Mutating a nanobody against a Streptomyces acyl carrier protein

The surface that this nanobody covered was a patch of helices and connecting loops on an acyl carrier protein from an unclassified Streptomyces. It offered a mixture of hydrophobic side chains, acidic groups and exposed backbone. All structures and binding effects described here were predicted by computation, not measured in a laboratory.

The target sequence, possibly one domain of a larger protein: MTDLDRSTLLDQLLRYVREELATGVPSDLITADSQLLELGVLDSVRTARLLAHIRTTYGVRVPPVHMTGEHFRTPATITDLILRLGSQTASL

The starting nanobody: QVQLQESGGGLVQAGGSLRLSCAASGSLSDVLLMGWYRQAPGKQRELVAAITSGGKLLYANSVKGRFTISRDNAANTVYLQMNSLKPEDTAVYYCNVRKALGPLDYIDYWGQGTQVTVSS

Predicted starting complex, target first:
């Protein structure tokens, strides 16, 4: 099943974060605007796991230049990055 | 390096109150969050309450309305006021400071923990 819009992608990402990355953090504290570094959801290892998930699930490879605190701050900003990078590939 | 010293734990009857204190010292630059976690026997350590560097307050649903987190910036101390305590609140309470190590990494510092026991 391929994600076709922003809200669907965001919901899928939130589910992945809550289920796979967020040990010891109540799921209700993880929303679209939650700062993932503050909550201890992302570190170097879990960021690598997230990047692999994005590649295998959405076919999007995040270049190192885009691996920034700004782009990975929240589930919403990560969603927007995935959409932008997927759109760039599609508009060749 | 950050050092954390908790105090204020103890034995209390259900419905009672306790106030936990955590004094932080050492290198306190780049702090993302200060707060409290707890761990009951056989359970994972879980977030109870925290204050982010931006001043946002976070509470687990199980403690909302009963627990209040606050900070004294001059003393680098955080407090957890625990009211209406229940036996289910029985746990070791750990002070936590989270510091950024880079844009996508962090380190947690932990206190030694203080026991809170709520009898029925």
């Amino acid at each position: 099943m391929t994600d076709l819009d922003r809200s669907t992608l965001l919901d899928q990402l939130l589910r992945y974060v809550r289920e796979e990355l967020a040990t010891g953090v109540p799921s209700d504290l993880i929303t679209a605007d939650s700062q993932l570094l503050e909550l201890g959801v992302l570190d170097s290892v879990r960021t690598a796991r997230l990047l692999a998930h994005i590649r295998t699930t959405y076919g999007v490879r995040v270049p190192p230049v885009h691996m920034t605190g700004e782009h990975f701050r929240t589930p919403a900003t990560i969603t927007d990055l995935i959409l932008r990078l997927g759109s760039q590939t599609a508009s060749l | 390096q950050v050092q954390l010293q908790e105090s204020g734990g103890g034995l209390v009857q259900a419905g009672g109150s306790l106030r936990l204190s955590c004094a932080a010292s050492g290198s306190l630059s780049d702090v993302l969050l200060m707060g409290w976690y707890r761990q009951a026997p056989g359970k994972q350590r879980e977030l109870v309450a925290a204050i982010t560097s931006g001043g946002k307050l976070l509470y687990a649903n199980s403690v909302k309305g009963r627990f209040t987190i606050s900070r004294d910036n001059a003393a680098n101390t955080v407090y957890l006021q625990m009211n209406s305590l229940k036996p289910e609140d029985t746990a070791v309470y750990y002070c936590n400071v989270r510091k950024a190590l880079g844009p996508l990494d962090y380190i947690d510092y932990w206190g030694q923990g203080t026991q809170v026991t709520v009898s029925s």

Residues are numbered sequentially along each chain, not by an antibody scheme. At the start, the binder's CDR3 loop lay against the target from Leu37 to Ser44 and reached Met67 and Phe72. CDR1 and CDR2 met at target Glu38, while framework residues Leu47 and Asn61 hydrogen-bonded to target Gly24 and Asp28, respectively. Each step mutated the running best and was compared with it.

Step 1. Arg98Val and Pro103Asn, both in CDR3, were together expected to reduce affinity sharply. Arg98 had hydrogen-bonded to the backbone of target Glu38 and Leu39 and rested on Gly40, whereas Pro103 only grazed Leu37 and Gly69. The variant could not be placed reliably on the target. Valine cannot replace arginine's hydrogen bonds, which made it the likelier cause, although the pair was not separated. The starting design remained the running best.

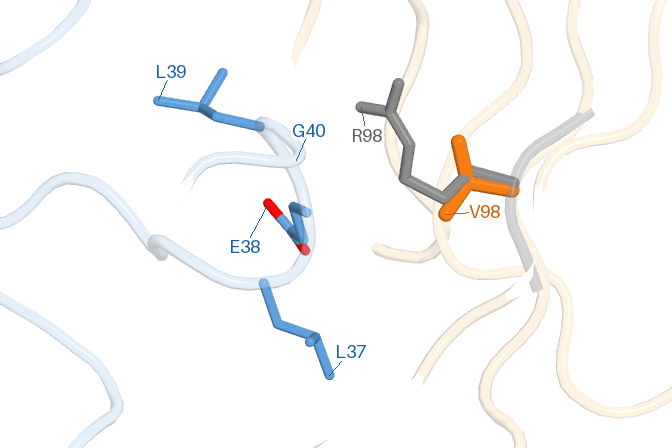
Arg98Val overlaid on the earlier pose near target Leu37 to Gly40, with the old side chain gray, the new one orange and the target blue. Dashes in these pictures mark polar contacts in a single prediction; the text goes by what most predictions agree on, which may be fewer bonds.

Step 2. Asp105Pro, in CDR3, was expected to reduce affinity greatly and was dropped. The aspartate had lain against target Asp43 and Ser44, hydrogen-bonding to the latter; with proline, no dependable pose emerged. Proline's ring restricts the backbone, so it may have distorted the loop right beside the backbone hydrogen bond between binder Leu104 and target Ser44.

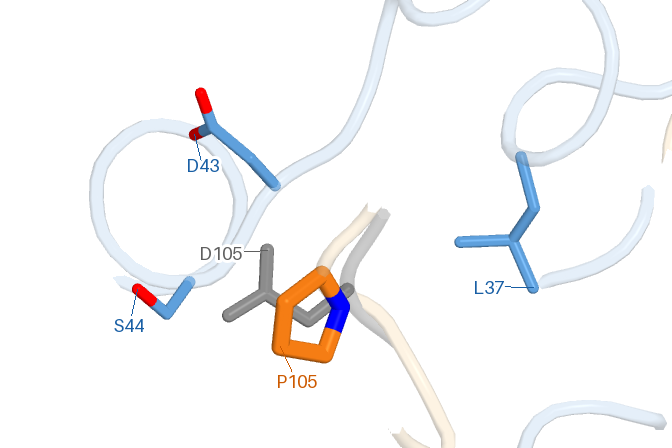
Asp105Pro beside target Leu37, Asp43 and Ser44.

Step 3. With Leu32Pro in CDR1, a large reduction in affinity was expected, and the running best stood. Leu32 had rested against target Leu37 and Glu38, but the mutant's placement was uncertain. Proline probably lacked the reach to cover those residues and may also have bent the loop.

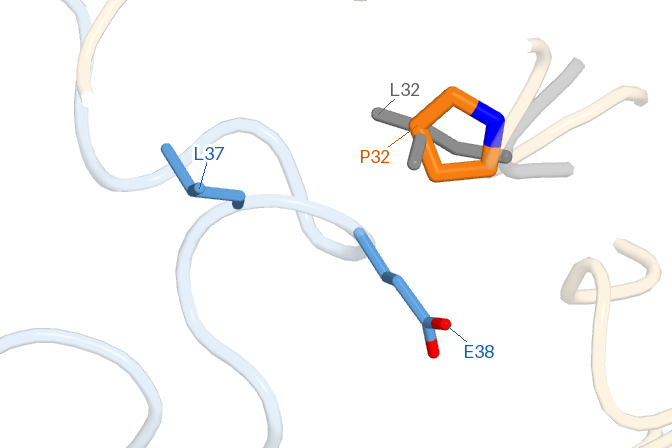
Leu32Pro near target Leu37 and Glu38.

Step 4. Thr52Leu, in CDR2, was expected to enhance affinity and became part of the running best. Leucine leaned on target Glu38 as threonine had, and the neighboring binder Ser53 gained a hydrogen bond to that glutamate. Glutamate has a nonpolar stem beneath its charged tip, and leucine plausibly supported the stem in a way that brought the residue within the serine's reach.

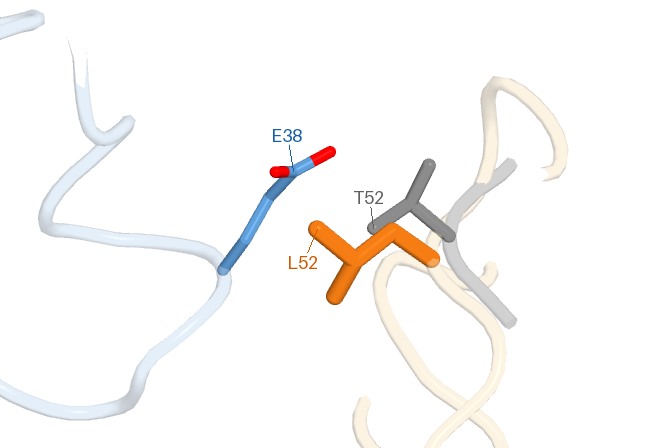
Thr52Leu next to target Glu38.

Step 5. Arg98Leu was expected to reduce affinity severely and was discarded. In the running best, the arginine hydrogen-bonded to the backbone of target Glu38 and lay on Gly40; leucine left the complex without a convincing pose. This single mutation suggested that hydrophobic bulk could not stand in for a long side chain donating hydrogen bonds to backbone carbonyls.

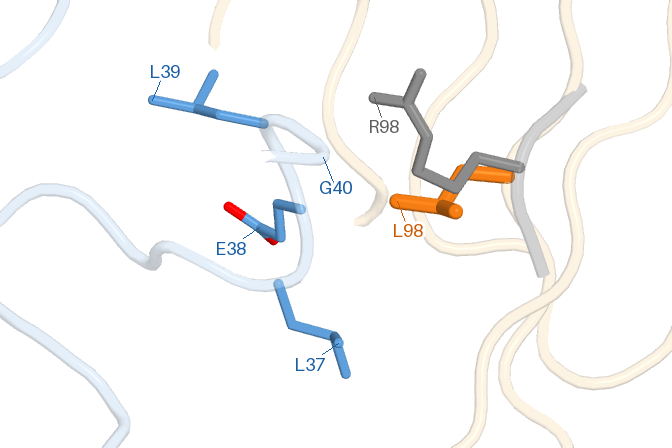
Arg98Leu overlaid on the earlier pose, with target Leu37 to Gly40.

Step 6. For Leu104Val in CDR3, the expectation was a steep reduction in affinity, so leucine stayed. Valine preserved the backbone hydrogen bond to target Ser44 but lost the packing against Met67 and Phe72. Shorter by one carbon, it apparently could not reach this hydrophobic patch, and the backbone bond did not make up for that.

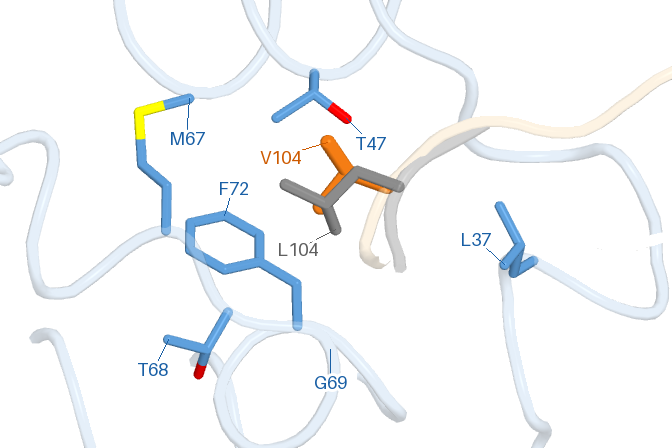
Leu104Val facing target Met67, Phe72 and their neighbors.

Step 7. Leu52Ser combined with Arg98His was expected to reduce affinity markedly, and neither was kept. The old residues had both engaged target Glu38, one through packing and the other through a hydrogen bond to its backbone. No trustworthy pose remained. Serine offers little nonpolar surface and histidine is much shorter than arginine, so either could have been responsible.

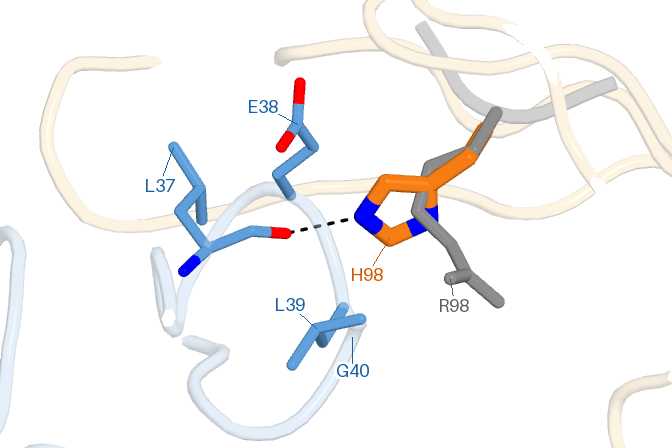
Arg98His near target Leu37 to Gly40.

Step 8. Leu32Tyr and Leu104Asp were jointly expected to reduce affinity by a wide margin and were rejected. The leucines had covered target Leu37 and Glu38, and Met67 and Phe72, respectively; the variant had no well-defined placement. Aspartate would bring charge to a hydrophobic patch and tyrosine might crowd the CDR1 site, but their separate effects were unknown.

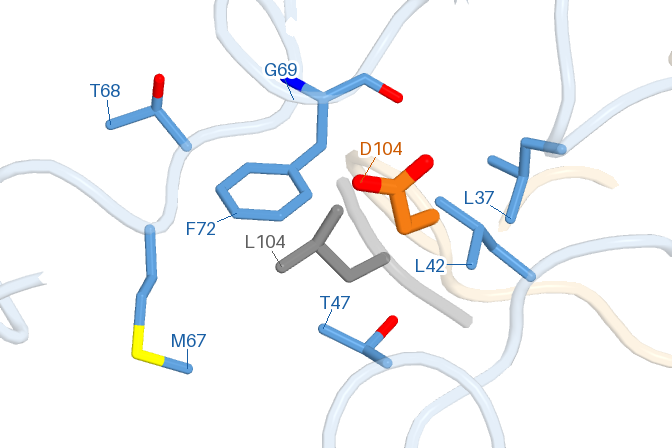
Leu104Asp overlaid on the earlier pose, with target residues including Leu37, Met67 and Phe72.

Step 9. Leu32Glu with Ala100Thr was expected to reduce affinity heavily, leaving the running best unchanged. Again the model found no reliable pose. Ala100, in CDR3, had made no consistent target contact, so suspicion fell on position 32, where an acid replaced a leucine beside the target's own acidic Glu38. Repulsion was plausible, though not isolated.

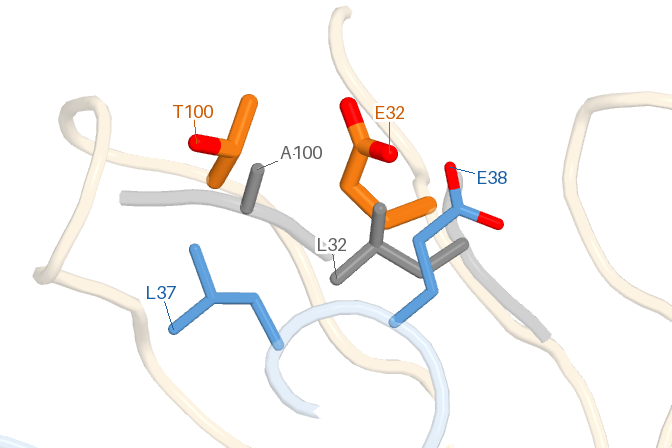
Leu32Glu and Ala100Thr, shown with target Leu37 and Glu38.

Step 10. Leu32His was expected to reduce affinity and was not retained. Histidine still touched target Glu38 but no longer Leu37. In addition, binder Leu52 lost its packing on Glu38, and binder Tyr106 its packing on Leu37 and Leu42. The polar ring seemed a poor partner for Leu37, and its effects spread to the other loops.

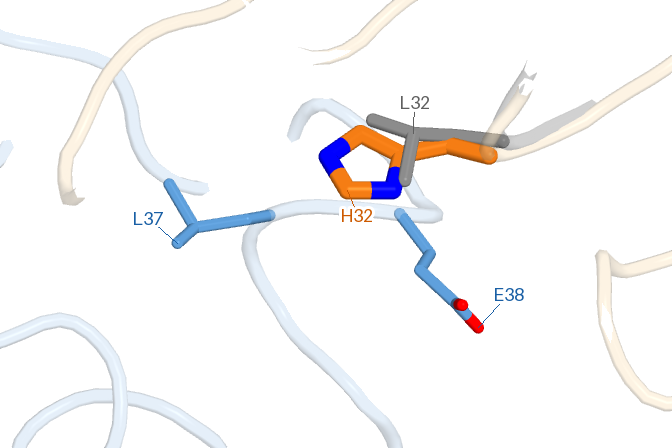
Leu32His beside target Leu37 and Glu38.

Step 11. Reduced affinity was expected for Ser53Tyr in CDR2, so serine remained. Its hydrogen bond to target Glu38 gave way to a glancing contact, and binder Arg98 came off target Gly40. Tyrosine also has a hydroxyl, but probably held it too far from the backbone to serve the same purpose.

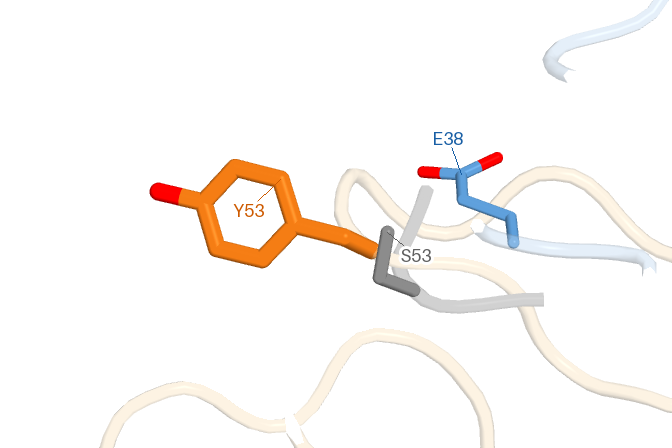
Ser53Tyr near target Glu38.

Step 12. Leu32Met was expected to leave affinity essentially unchanged, and the running best kept its leucine. Methionine made the same contacts with target Leu37 and Glu38. Set against the earlier mutations here, this suggested a preference for a flexible hydrophobic side chain of about leucine's size.

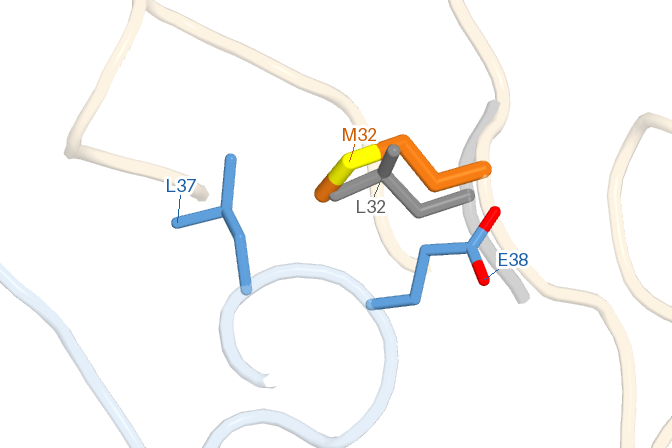
Leu32Met alongside target Leu37 and Glu38.

Step 13. Leu104Phe and Asp105Ser were together expected to enhance affinity, and both entered the running best. Phenylalanine retained the backbone hydrogen bond to target Ser44 and the contacts with Met67 and Phe72, while extending to Thr47 and Thr68. Asp105 had by then only brushed target Leu37, Asp43 and Ser44, and serine brushed Leu37 alone. Elsewhere, binder Leu47 gained packing on target Leu29 and binder Asn61 a backbone hydrogen bond to Asp28, while binder Tyr106 left target Leu42. Fuller coverage of the hydrophobic patch may have helped, as may removing a charge near Asp43; neither mutation was tested alone.

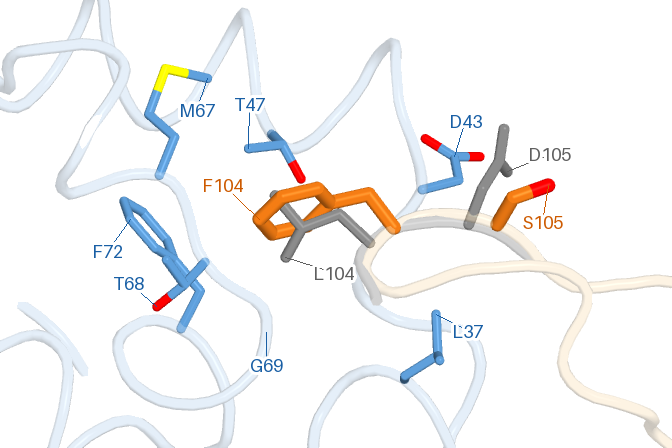
Leu104Phe and Asp105Ser with target residues including Asp43, Thr47, Met67, Thr68 and Phe72.

Step 14. Tyr106Phe, in CDR3, was expected to enhance affinity and was carried forward. The ring stayed against target Leu37 and Gly40, while the hydrogen bond to the Gly40 backbone disappeared. The contacts did not explain the gain. One possibility was that burying the hydroxyl had cost more than its hydrogen bond returned.

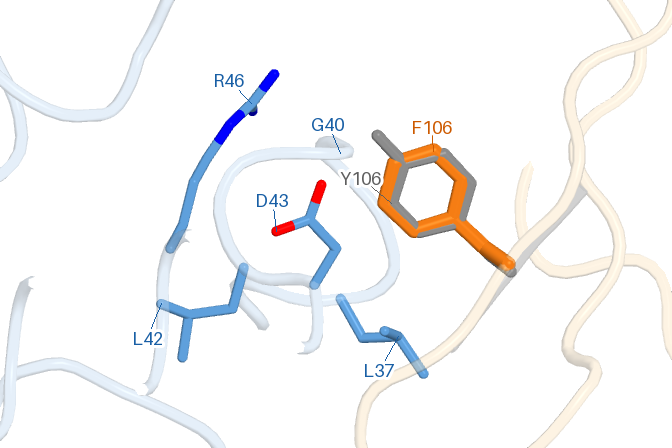
Tyr106Phe near target Leu37, Gly40, Leu42, Asp43 and Arg46.

Step 15. The CDR3 pair Gly102Ser and Pro103Leu was expected to reduce affinity and was set aside. Both original residues had only skimmed the target. Serine made no lasting contact, while leucine settled on target Thr68, which binder Phe104 no longer touched. Binder Leu32 and Phe106 lost target Leu37, although Phe104 gained it; binder Leu33 picked up target Leu39, and Phe106 picked up Asp43. This reshuffling suggested an altered loop shape that fitted less well overall.

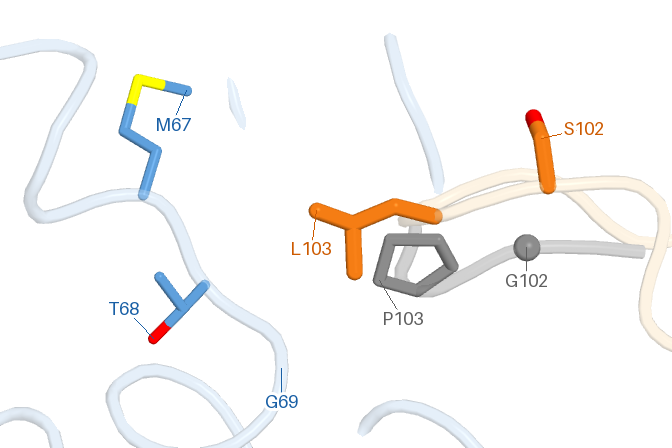
Pro103Leu and Gly102Ser, shown with target Met67, Thr68 and Gly69.

Step 16. Phe106Ala was expected to reduce affinity, so phenylalanine stayed. Alanine touched target Leu37 but not Gly40, and binder Arg98 lost the hydrogen bond it was then making to the backbone of target Leu39. Glycine leaves backbone exposed, and the flat ring probably both covered that surface and helped position the arginine.

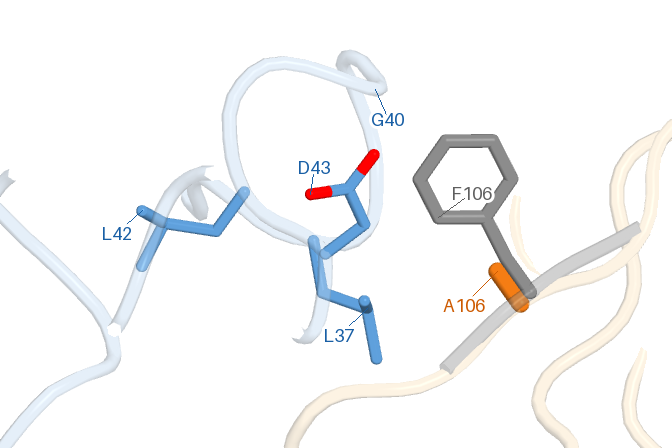
Phe106Ala near target Leu37, Gly40, Leu42 and Asp43.

Step 17. The reversion Leu52Thr was expected to reduce affinity and was not adopted. Threonine still lay on target Glu38, but binder Ser53 lost its hydrogen bond there, and a new contact between binder Phe106 and target Asp43 did not compensate. This mirrored step 4 and supported the idea that leucine worked through its neighbor.

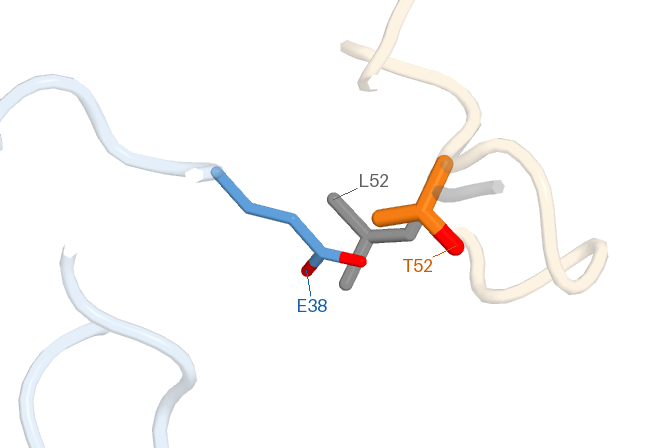
Leu52Thr next to target Glu38.

Step 18. For Gly102Leu, a large reduction in affinity was expected, and the running best was unchanged. Glycine had just grazed target Leu37, leucine found no consistent partner, and binder Asn61 lost its backbone hydrogen bond to target Asp28. These small changes hardly accounted for so large an effect. As step 15 also hinted, the loop may have needed a conformation that glycine adopts most easily.

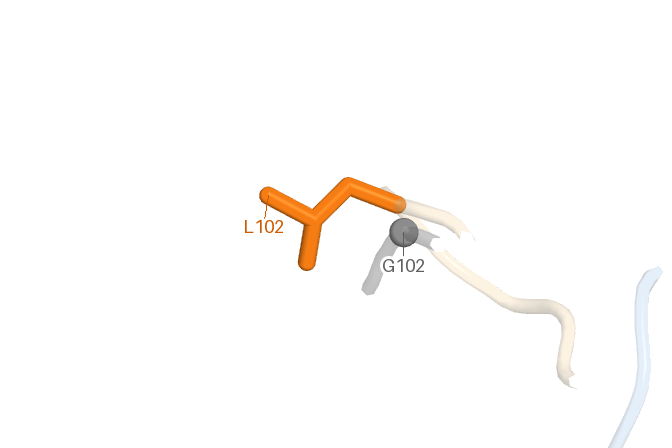
Gly102Leu, with no target residue close enough to be drawn.

The best design overall was the one reached at step 14, carrying Thr52Leu, Leu104Phe, Asp105Ser and Tyr106Phe. Its modelled interface was confident, and it was expected to have much higher affinity than the starting nanobody.

Its sequence: QVQLQESGGGLVQAGGSLRLSCAASGSLSDVLLMGWYRQAPGKQRELVAAILSGGKLLYANSVKGRFTISRDNAANTVYLQMNSLKPEDTAVYYCNVRKALGPFSFIDYWGQGTQVTVSS

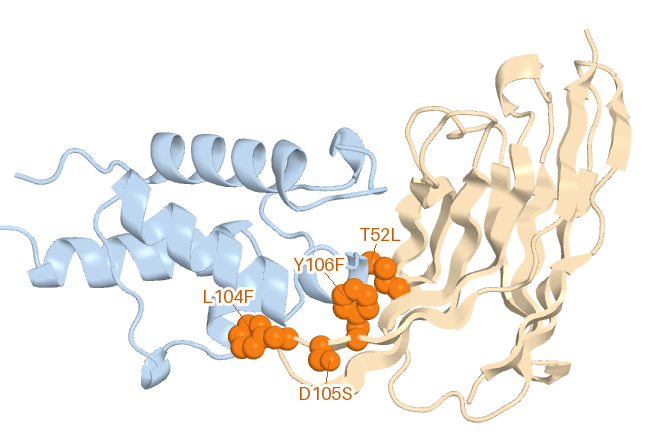
The final complex, with the target pale blue, the binder pale orange and the side chains that differ from the start as orange spheres.

For this target, the predictions favored a binder that surrounded the stretch from Leu37 to Gly40. That meant leucine or methionine at binder position 32 against target Leu37 and Glu38, Leu52 and a small hydrogen-bonding Ser53 at Glu38, Arg98 reaching the target backbone, and phenylalanine at 106 over Gly40. They also favored a large hydrophobic side chain at binder position 104 against target Met67 and Phe72, best as phenylalanine accompanied by Ser105. Framework Glu46, Leu47 and Asn61 completed the interface at target Gly24, Asp28 and Leu29, but were never varied. The predictions argued against replacing Arg98 or Gly102, shrinking residues 52, 104 or 106, putting a bulky ring at 53, placing polar or charged groups at 32 or 104, and introducing proline at 32 or 105.